Biochemist: Which surface of the target, a DUF5615 domain-containing protein from the Bacteroidota/Chlorobiota group, does this 92-residue minibinder cover?

Target: MRVLLDHNIPHELRRLFPKDHDVYTAQFLGWEDYEDGELLNAAMDNNFAVLVTMDTSLPYQRNIDSFSLGVVVLDVHPATPDVLTSRMDRLVEACSRAASAREVVTLN

Starting binder: MSKQAKRFEKGVEETEKMLAELPEIGGKDKKKAKKLQKKIRKFFFDMNSKLKAAALAIDDEDEEAELEELLELNYDGFDEFIAINKKIKAAN

Structure prediction before any mutation:
């Protein structure tokens, strides 16, 4: 499964995903300054199955249902690498659920 | 080392050469830097996908371990690419 990590998500998390996950960050792809619609379009055009973001407003994008990808919203505080690392099993599971059903899953 | 692992090793070495070139171009020639960045992204994207597919498909423990080591080196290249690009952006 191909996973896109939005900007502000620690890129160190890439290594923690299972090997059957193909994980890239917005920073790596040069998309760190994209607006929500641009990001979603780019993710679809590049066959991402799921977008992981901290933007709690992204699920309310007015055309969200037209995108063929899942969204995982990280509502974790603090969103430090240590905290996110401790939740990696839940994050991977949320990605699988969001991608499979093409829905928004909130991780908190 | 297997033939497959040697092929991937050469790919990782090519990536390392491109990463070494990028800071020297830096802000001196923005057009050339963007062109090399695009080339590096495509190479990393293709290499990472092929390495993961190969590692998942192999059932020889020694060969799988060789491919996983190369995958870790490729991940180090991702991190270095991001760091270089941040420095180039900050200098511009």
């Amino acid at each position: 499964m191909r996973v896109l990590l939005d900007h502000n998500i620690p890129h160190e998390l890439r290594r923690l995903f299972p090997k059957d996950h193909d994980v890239y960050t917005a920073q790596f792809l040069g998309w760190e300054d994209y607006e929500d619609g641009e990001l979603l379009n780019a993710a679809m055009d590049n066959n991402f199955a799921v977008l992981v973001t901290m933007d709690t407003s992204l699920p309310y994008q007015r055309n969200i249902d037209s995108f063929s990808l899942g969204v995982v919203v990280l509502d974790v505080h603090p969103a430090t690498p240590d905290v996110l690392t401790s939740r990696m099993d839940r994050l991977v599971e949320a990605c699988s659920r969001a991608a499979s059903a093409r829905e928004v899953v909130t991780l908190n | 080392m297997s033939k497959q692992a040697k092929r991937f090793e050469k790919g990782v070495e090519e990536t390392e050469k491109m990463l070494a070139e990028l800071p020297e171009i830096g802000g001196k020639d923005k057009k050339k830097a963007k062109k090399l960045q695009k080339k590096i992204r495509k190479f990393f994207f293709d290499m990472n996908s092929k390495l993961k597919a190969a590692a998942l498909a192999i059932d020889d423990e020694d060969e799988e371990a060789e491919l996983e080591e190369l995958l870790e080196l490729n991940y180090d290249g991702f991190d270095e690419f991001i760091a270089i690009n941040k420095k180039i952006k900050a200098a511009n």

Structural biologist: Its second and third helices cover a hydrophobic patch formed by target Y24, on a strand, and F28 and L29, on a helix. Around it lie charged target residues, including R14, R15, K19, D22, E32 and D33. All the structures and outcomes we discuss are computed predictions, not laboratory measurements.

Biochemist: What does the binder edit E68N do?

Structural biologist: E68, on helix 3, forms a salt bridge with target K19. The edit is predicted to be harmless. Asparagine hydrogen-bonds to that lysine and binder L71 gains contact with it, which may compensate. The starting design remains the incumbent, our best so far, since only improvements carry forward.

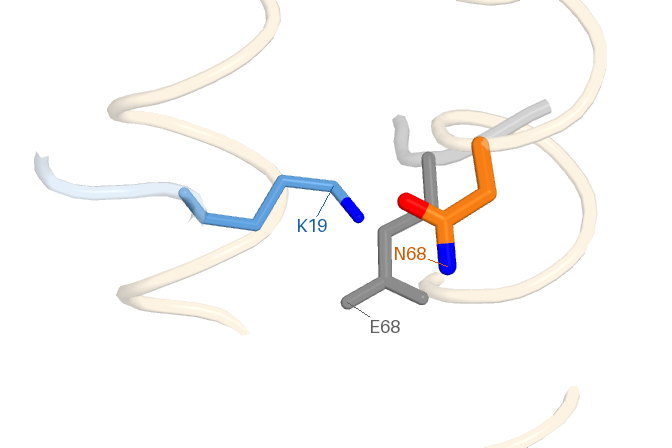
E68N beside target K19, with the old side chain gray, the new one orange and target residues blue. These views use one predicted model apiece and draw its polar contacts as dashes; the text follows the consensus of the predictions, so the two can differ.

Biochemist: And K89R?

Structural biologist: K89, late in helix 3, pairs with E32 and D33 on a target loop. The swap is predicted to be neutral. Arginine keeps both salt bridges, so either positive side chain seems to serve.

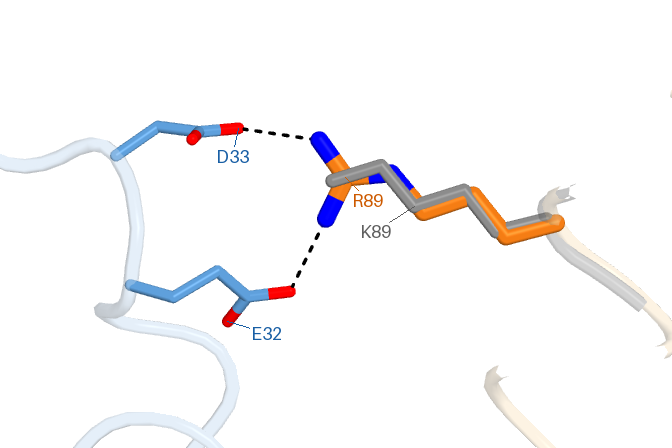
K89R with target E32 and D33.

Biochemist: What about F45M+I82V?

Structural biologist: F45, on helix 2, rests against target R2 and Y24, while I82, on helix 3, meets target Q27 and F28. Together the edits are predicted to be very helpful, and this mutant becomes the incumbent. M45 leaves R2, lies across target Y24, F28 and L29, and hydrogen-bonds to Y24 through its own backbone. V82 keeps isoleucine's partners, and binder K52 and A55 gain contact with target K19. Flexible methionine may follow the hydrophobic patch better than a rigid ring, though neither edit can be credited alone.

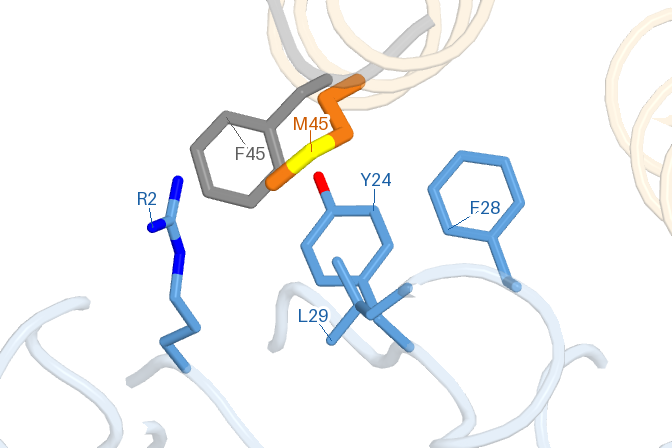
F45M with target R2, Y24, F28 and L29.

Biochemist: How does F44L fare next door?

Structural biologist: F44 leans on target F28. Leucine is predicted to be helpful, so it joins the incumbent. It still touches F28, while binder N48 loses a hydrogen bond to target D22 and binder F78 loses contact with target R14. Those losses don't explain the gain; perhaps a smaller side chain fits more easily beside the target's ring.

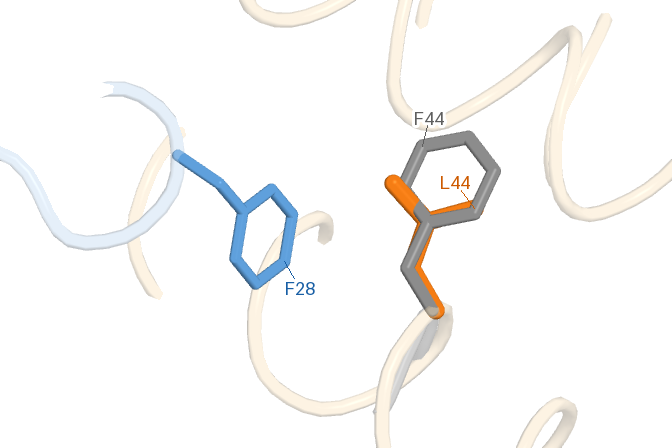
F44L beside target F28.

Biochemist: And the same substitution on helix 3, F81L?

Structural biologist: F81 also sits against target F28. Here leucine is predicted to be harmful, and phenylalanine stays. L81 still reaches F28, but binder Y75 loses contact with target R14. This position may need the larger aromatic surface.

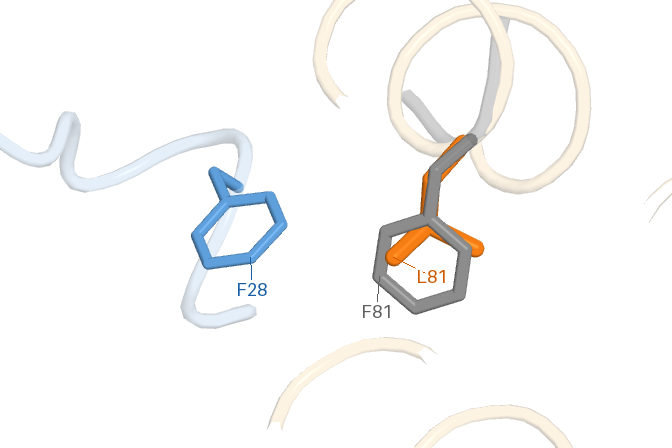
F81L beside target F28.

Biochemist: What happens with Y75F?

Structural biologist: Y75, on helix 3, lies along target R14 and R15. Removing its hydroxyl is predicted to be harmless, without improving on the incumbent. F75 retains only R15, and binder N48 regains its hydrogen bond to target D22. The hydroxyl appears dispensable.

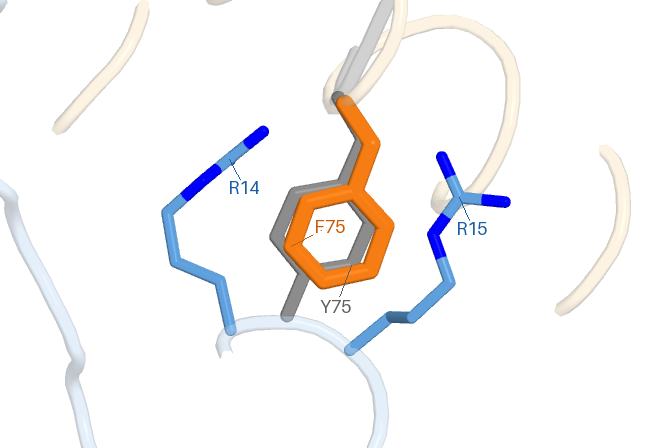
Y75F with target R14 and R15.

Biochemist: What does V82W do?

Structural biologist: V82 nestles against target Q27 and F28. This edit is predicted to be very harmful, so valine stays. Tryptophan touches Q27 but loses F28, probably because its bulky rings cannot fit where a compact, branched side chain does.

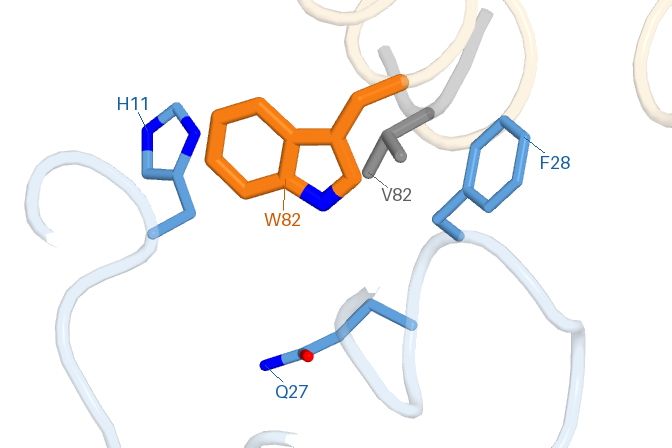
V82W with target H11, Q27 and F28.

Biochemist: How about R41M+Y75K?

Structural biologist: R41, on helix 2, covers target F28 and L29 and hydrogen-bonds to the F28 backbone; Y75 contacts target R14 and R15. The pair is predicted to be harmful and is dropped. M41 keeps the packing without the hydrogen bond. K75 touches R15 and bonds to both arginines through its own backbone, while binder S49 loses its bond to target D22. The lost bonds or a positive charge beside arginines could be responsible, but this mutant cannot separate them.

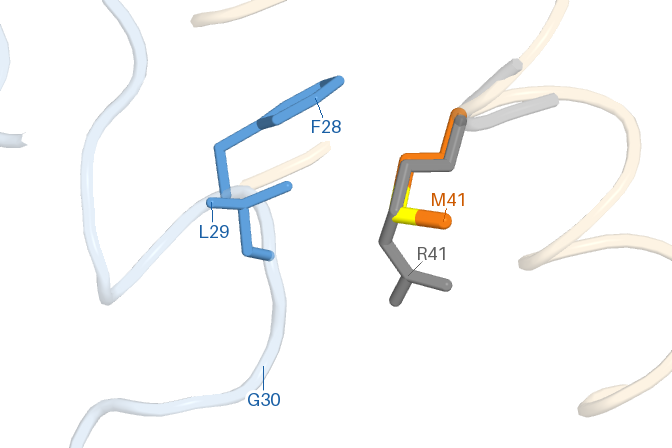
R41M with target F28, L29 and G30.

Biochemist: And N48S?

Structural biologist: In the incumbent, N48 on helix 2 only grazes target D22 and Y24. Serine is predicted to be harmless, though no improvement. It makes no lasting target contact, suggesting that asparagine contributes little here.

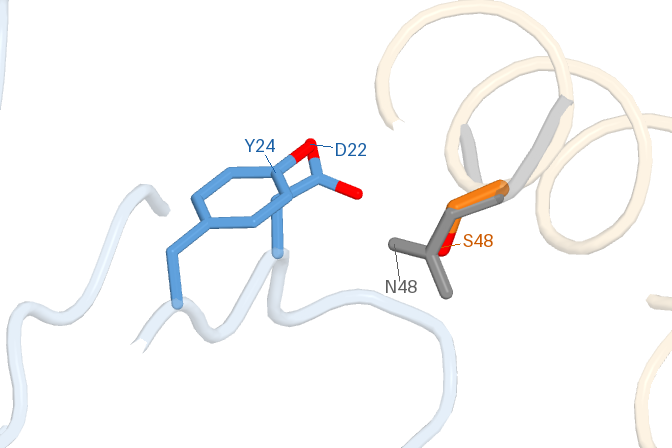
N48S with target D22 and Y24.

Biochemist: What about L71K?

Structural biologist: L71, on helix 3, makes only glancing contact with target K19. Lysine is predicted to be severely harmful and is not kept. The mutant has no reliably predicted placement on the target, so its contacts cannot be read. It might repel K19 or disturb the packing of the binder's own helices.

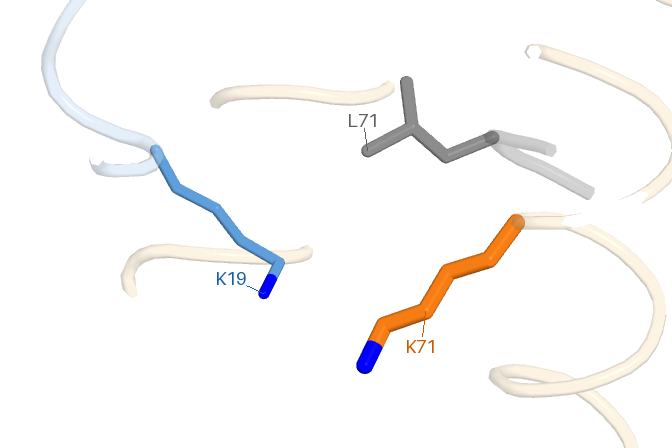
L71K near target K19, with the mutant laid onto the incumbent's pose.

Biochemist: How does M45Y compare?

Structural biologist: M45 spans target Y24, F28 and L29. The change is predicted to be harmful, leaving methionine in place. Tyrosine hydrogen-bonds to target R2 and still touches Y24 and F28, but loses L29 and the backbone bond to Y24. Among other shifts, binder S49 lets go of target D22. A rigid ring seems less suited to this patch.

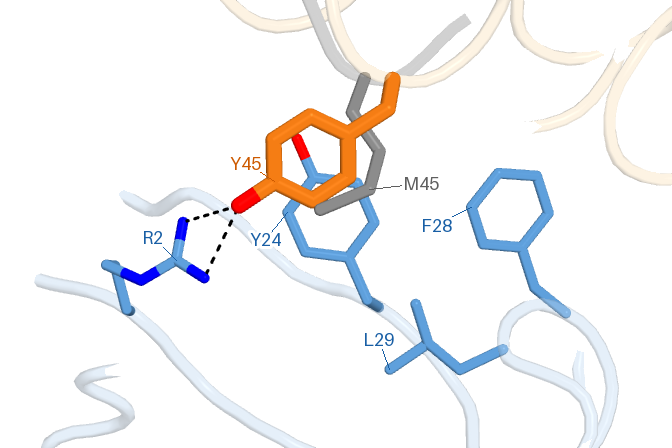
M45Y with target R2, Y24, F28 and L29.

Biochemist: What follows from K52M?

Structural biologist: K52, on helix 2, touches target K19 and hydrogen-bonds to the backbone of target H21. Methionine is predicted to be harmful, so lysine remains. M52 contacts target K19 through D22, but its side chain cannot donate that bond, and binder A55 and E68 both lose K19. Broader nonpolar contact is apparently a poor trade on this polar stretch.

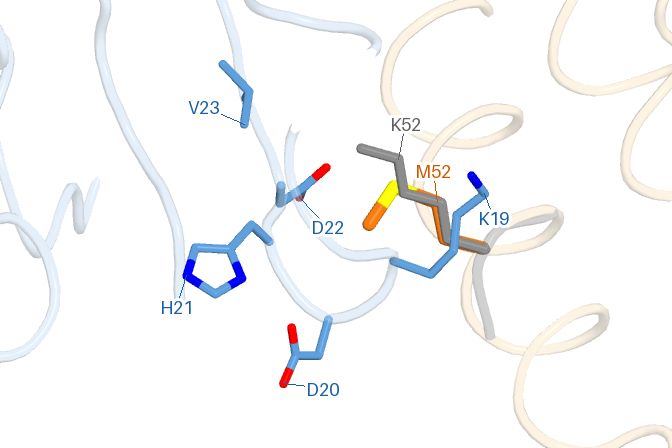
K52M with target K19, D20, H21, D22 and V23.

Biochemist: And F78M?

Structural biologist: F78, on helix 3, presses against target Y24 and F28. This edit is predicted to be helpful and enters the incumbent. M78 keeps both partners. Binder E72 adds packing against target R15, while binder D76 and D79 lose their salt bridges to it. The contacts give no clear explanation, though a flexible chain may settle better against the two rings.

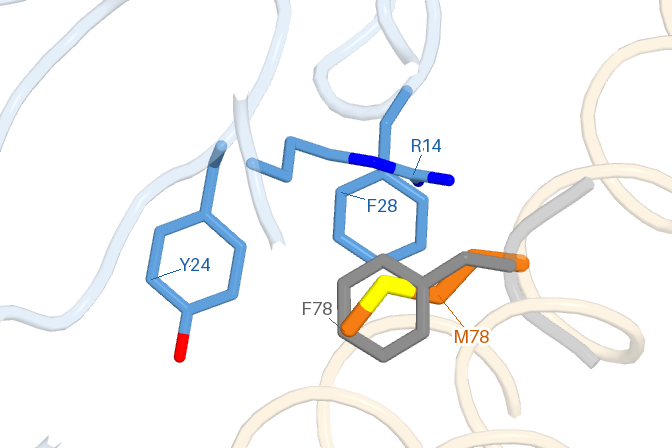
F78M with target R14, Y24 and F28.

Biochemist: What does E72D change?

Structural biologist: E72, on helix 3, lies against target R15 and forms a salt bridge with it. Shortening it is predicted to be neutral, and the incumbent stands. Aspartate loses the packing but keeps the bridge, so charge probably matters more than length.

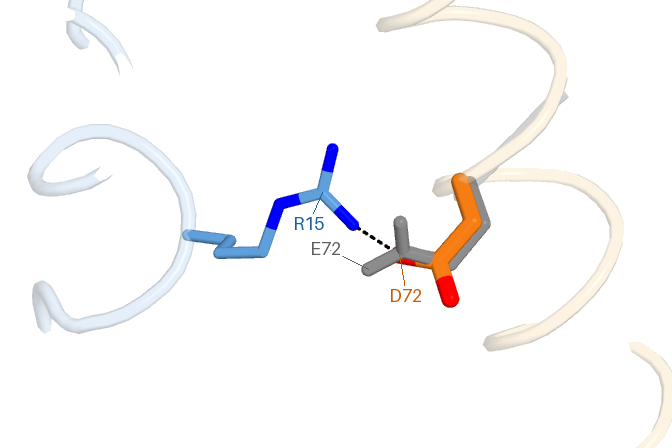
E72D beside target R15.

Biochemist: How about L56Y?

Structural biologist: L56, on helix 2, meets the target loop at K19 and D20. Tyrosine is predicted to be harmless but brings no gain. It touches only K19; this edge of the interface may leave room for a ring.

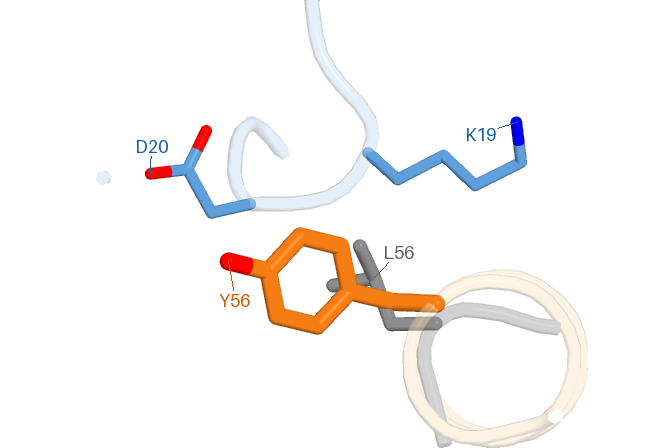
L56Y with target K19 and D20.

Biochemist: And L56V?

Structural biologist: Replacing the same leucine, against target K19 and D20, with valine is also predicted to be harmless. Again only the K19 contact survives, suggesting that D20 adds little. The incumbent keeps leucine.

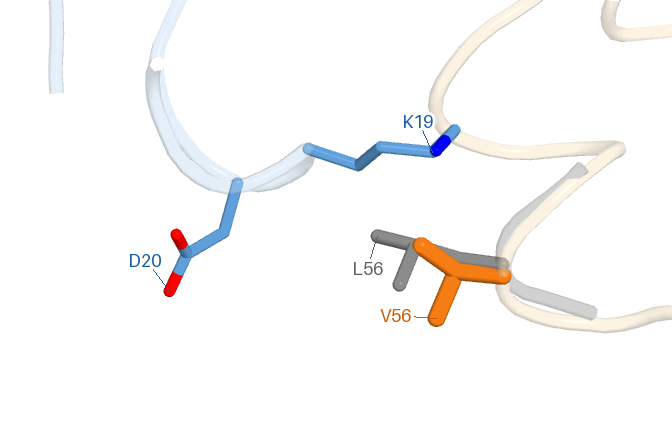
L56V with target K19 and D20.

Biochemist: What happens with M78L?

Structural biologist: M78 contacts target Y24 and F28. The exchange is predicted to be neutral, so methionine stays. Leucine reaches both rings, implying that either nonaromatic hydrophobic side chain suits this spot.

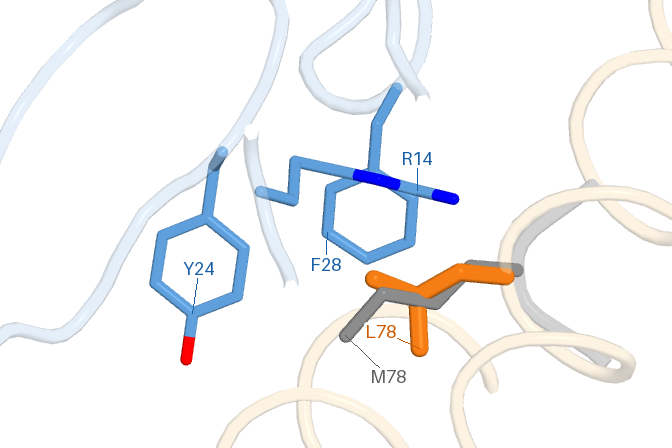
M78L with target R14, Y24 and F28.

Biochemist: What about E68Q?

Structural biologist: E68 still forms its salt bridge with target K19. Removing the charge is predicted to be harmless, with no change of incumbent. Glutamine hydrogen-bonds to K19, as asparagine does, so a neutral polar partner seems sufficient.

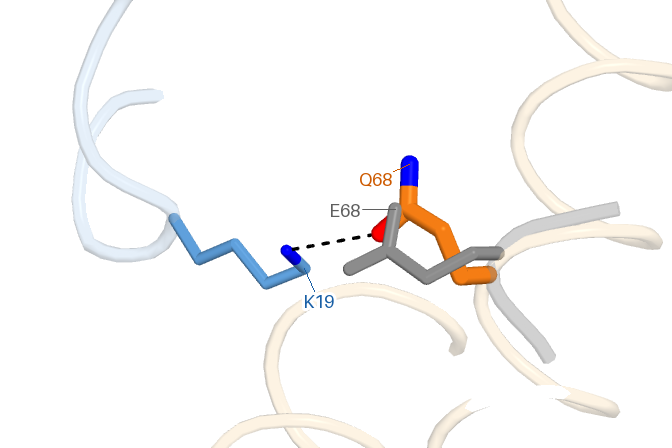
E68Q beside target K19.

Biochemist: And Y75Q?

Structural biologist: Y75 rests on target R14 and R15. Glutamine is predicted to be neutral and is not adopted. It hydrogen-bonds to both arginines through its backbone and to R14 through its side chain. Among other adjustments, binder D76 regains its bridge to R15, while binder E72 loses its packing there. Polar contacts plausibly make up for the ring.

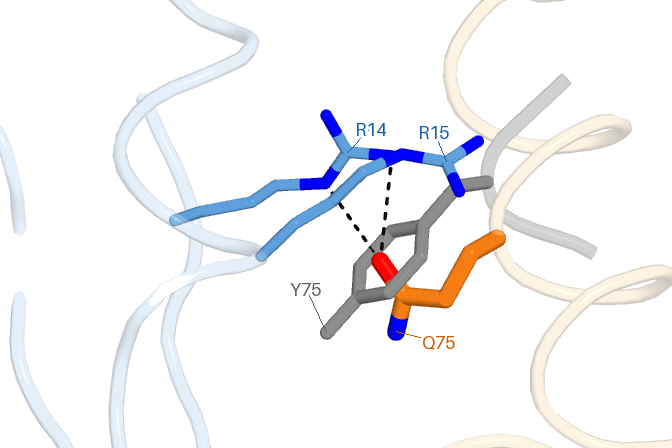
Y75Q with target R14 and R15.

Biochemist: Which design comes out best overall?

Structural biologist: The incumbent carrying F44L+M45 in place of the original two phenylalanines, together with F78M+I82V, is predicted to be far better than the start, with a confidently modelled interface. In full, its edits are F44L+F45M+F78M+I82V.

Its sequence: MSKQAKRFEKGVEETEKMLAELPEIGGKDKKKAKKLQKKIRKFLMDMNSKLKAAALAIDDEDEEAELEELLELNYDGMDEFVAINKKIKAAN

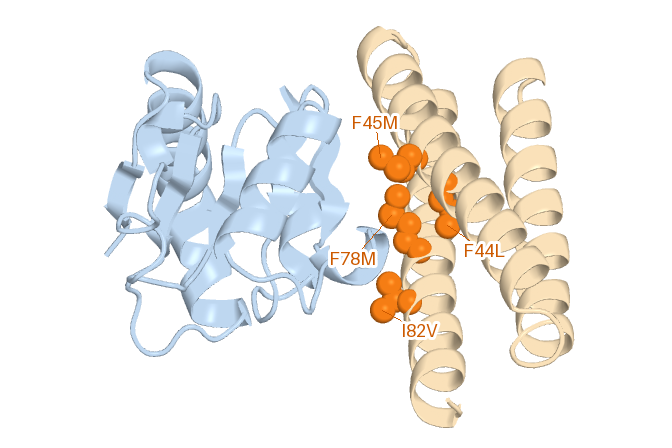
The whole final complex, with the target pale blue, the binder pale orange and side chains that differ from the start as orange spheres.

Biochemist: So what does this target want from a binder?

Structural biologist: The predictions favor moderately sized hydrophobic side chains around target Y24, F28 and L29: leucine at binder position 44, methionine at 45, methionine or leucine at 78, and a compact residue such as valine at 82. Position 81 differs, preferring phenylalanine to leucine.

Around that core, they favor keeping binder K52 and, less certainly, R41, both of which hydrogen-bond to the target's backbone. Acidic or polar binder residues face target R14, R15 and K19, and a positive one faces target E32 and D33. Binder positions 48, 56, 68, 72, 75 and 89 tolerate the single edits tried. The changes to avoid, by these predictions, are tyrosine at 45, methionine at 52, R41M+Y75K and, above all, tryptophan at 82 or lysine at 71, even though leucine at 71 scarcely meets the target.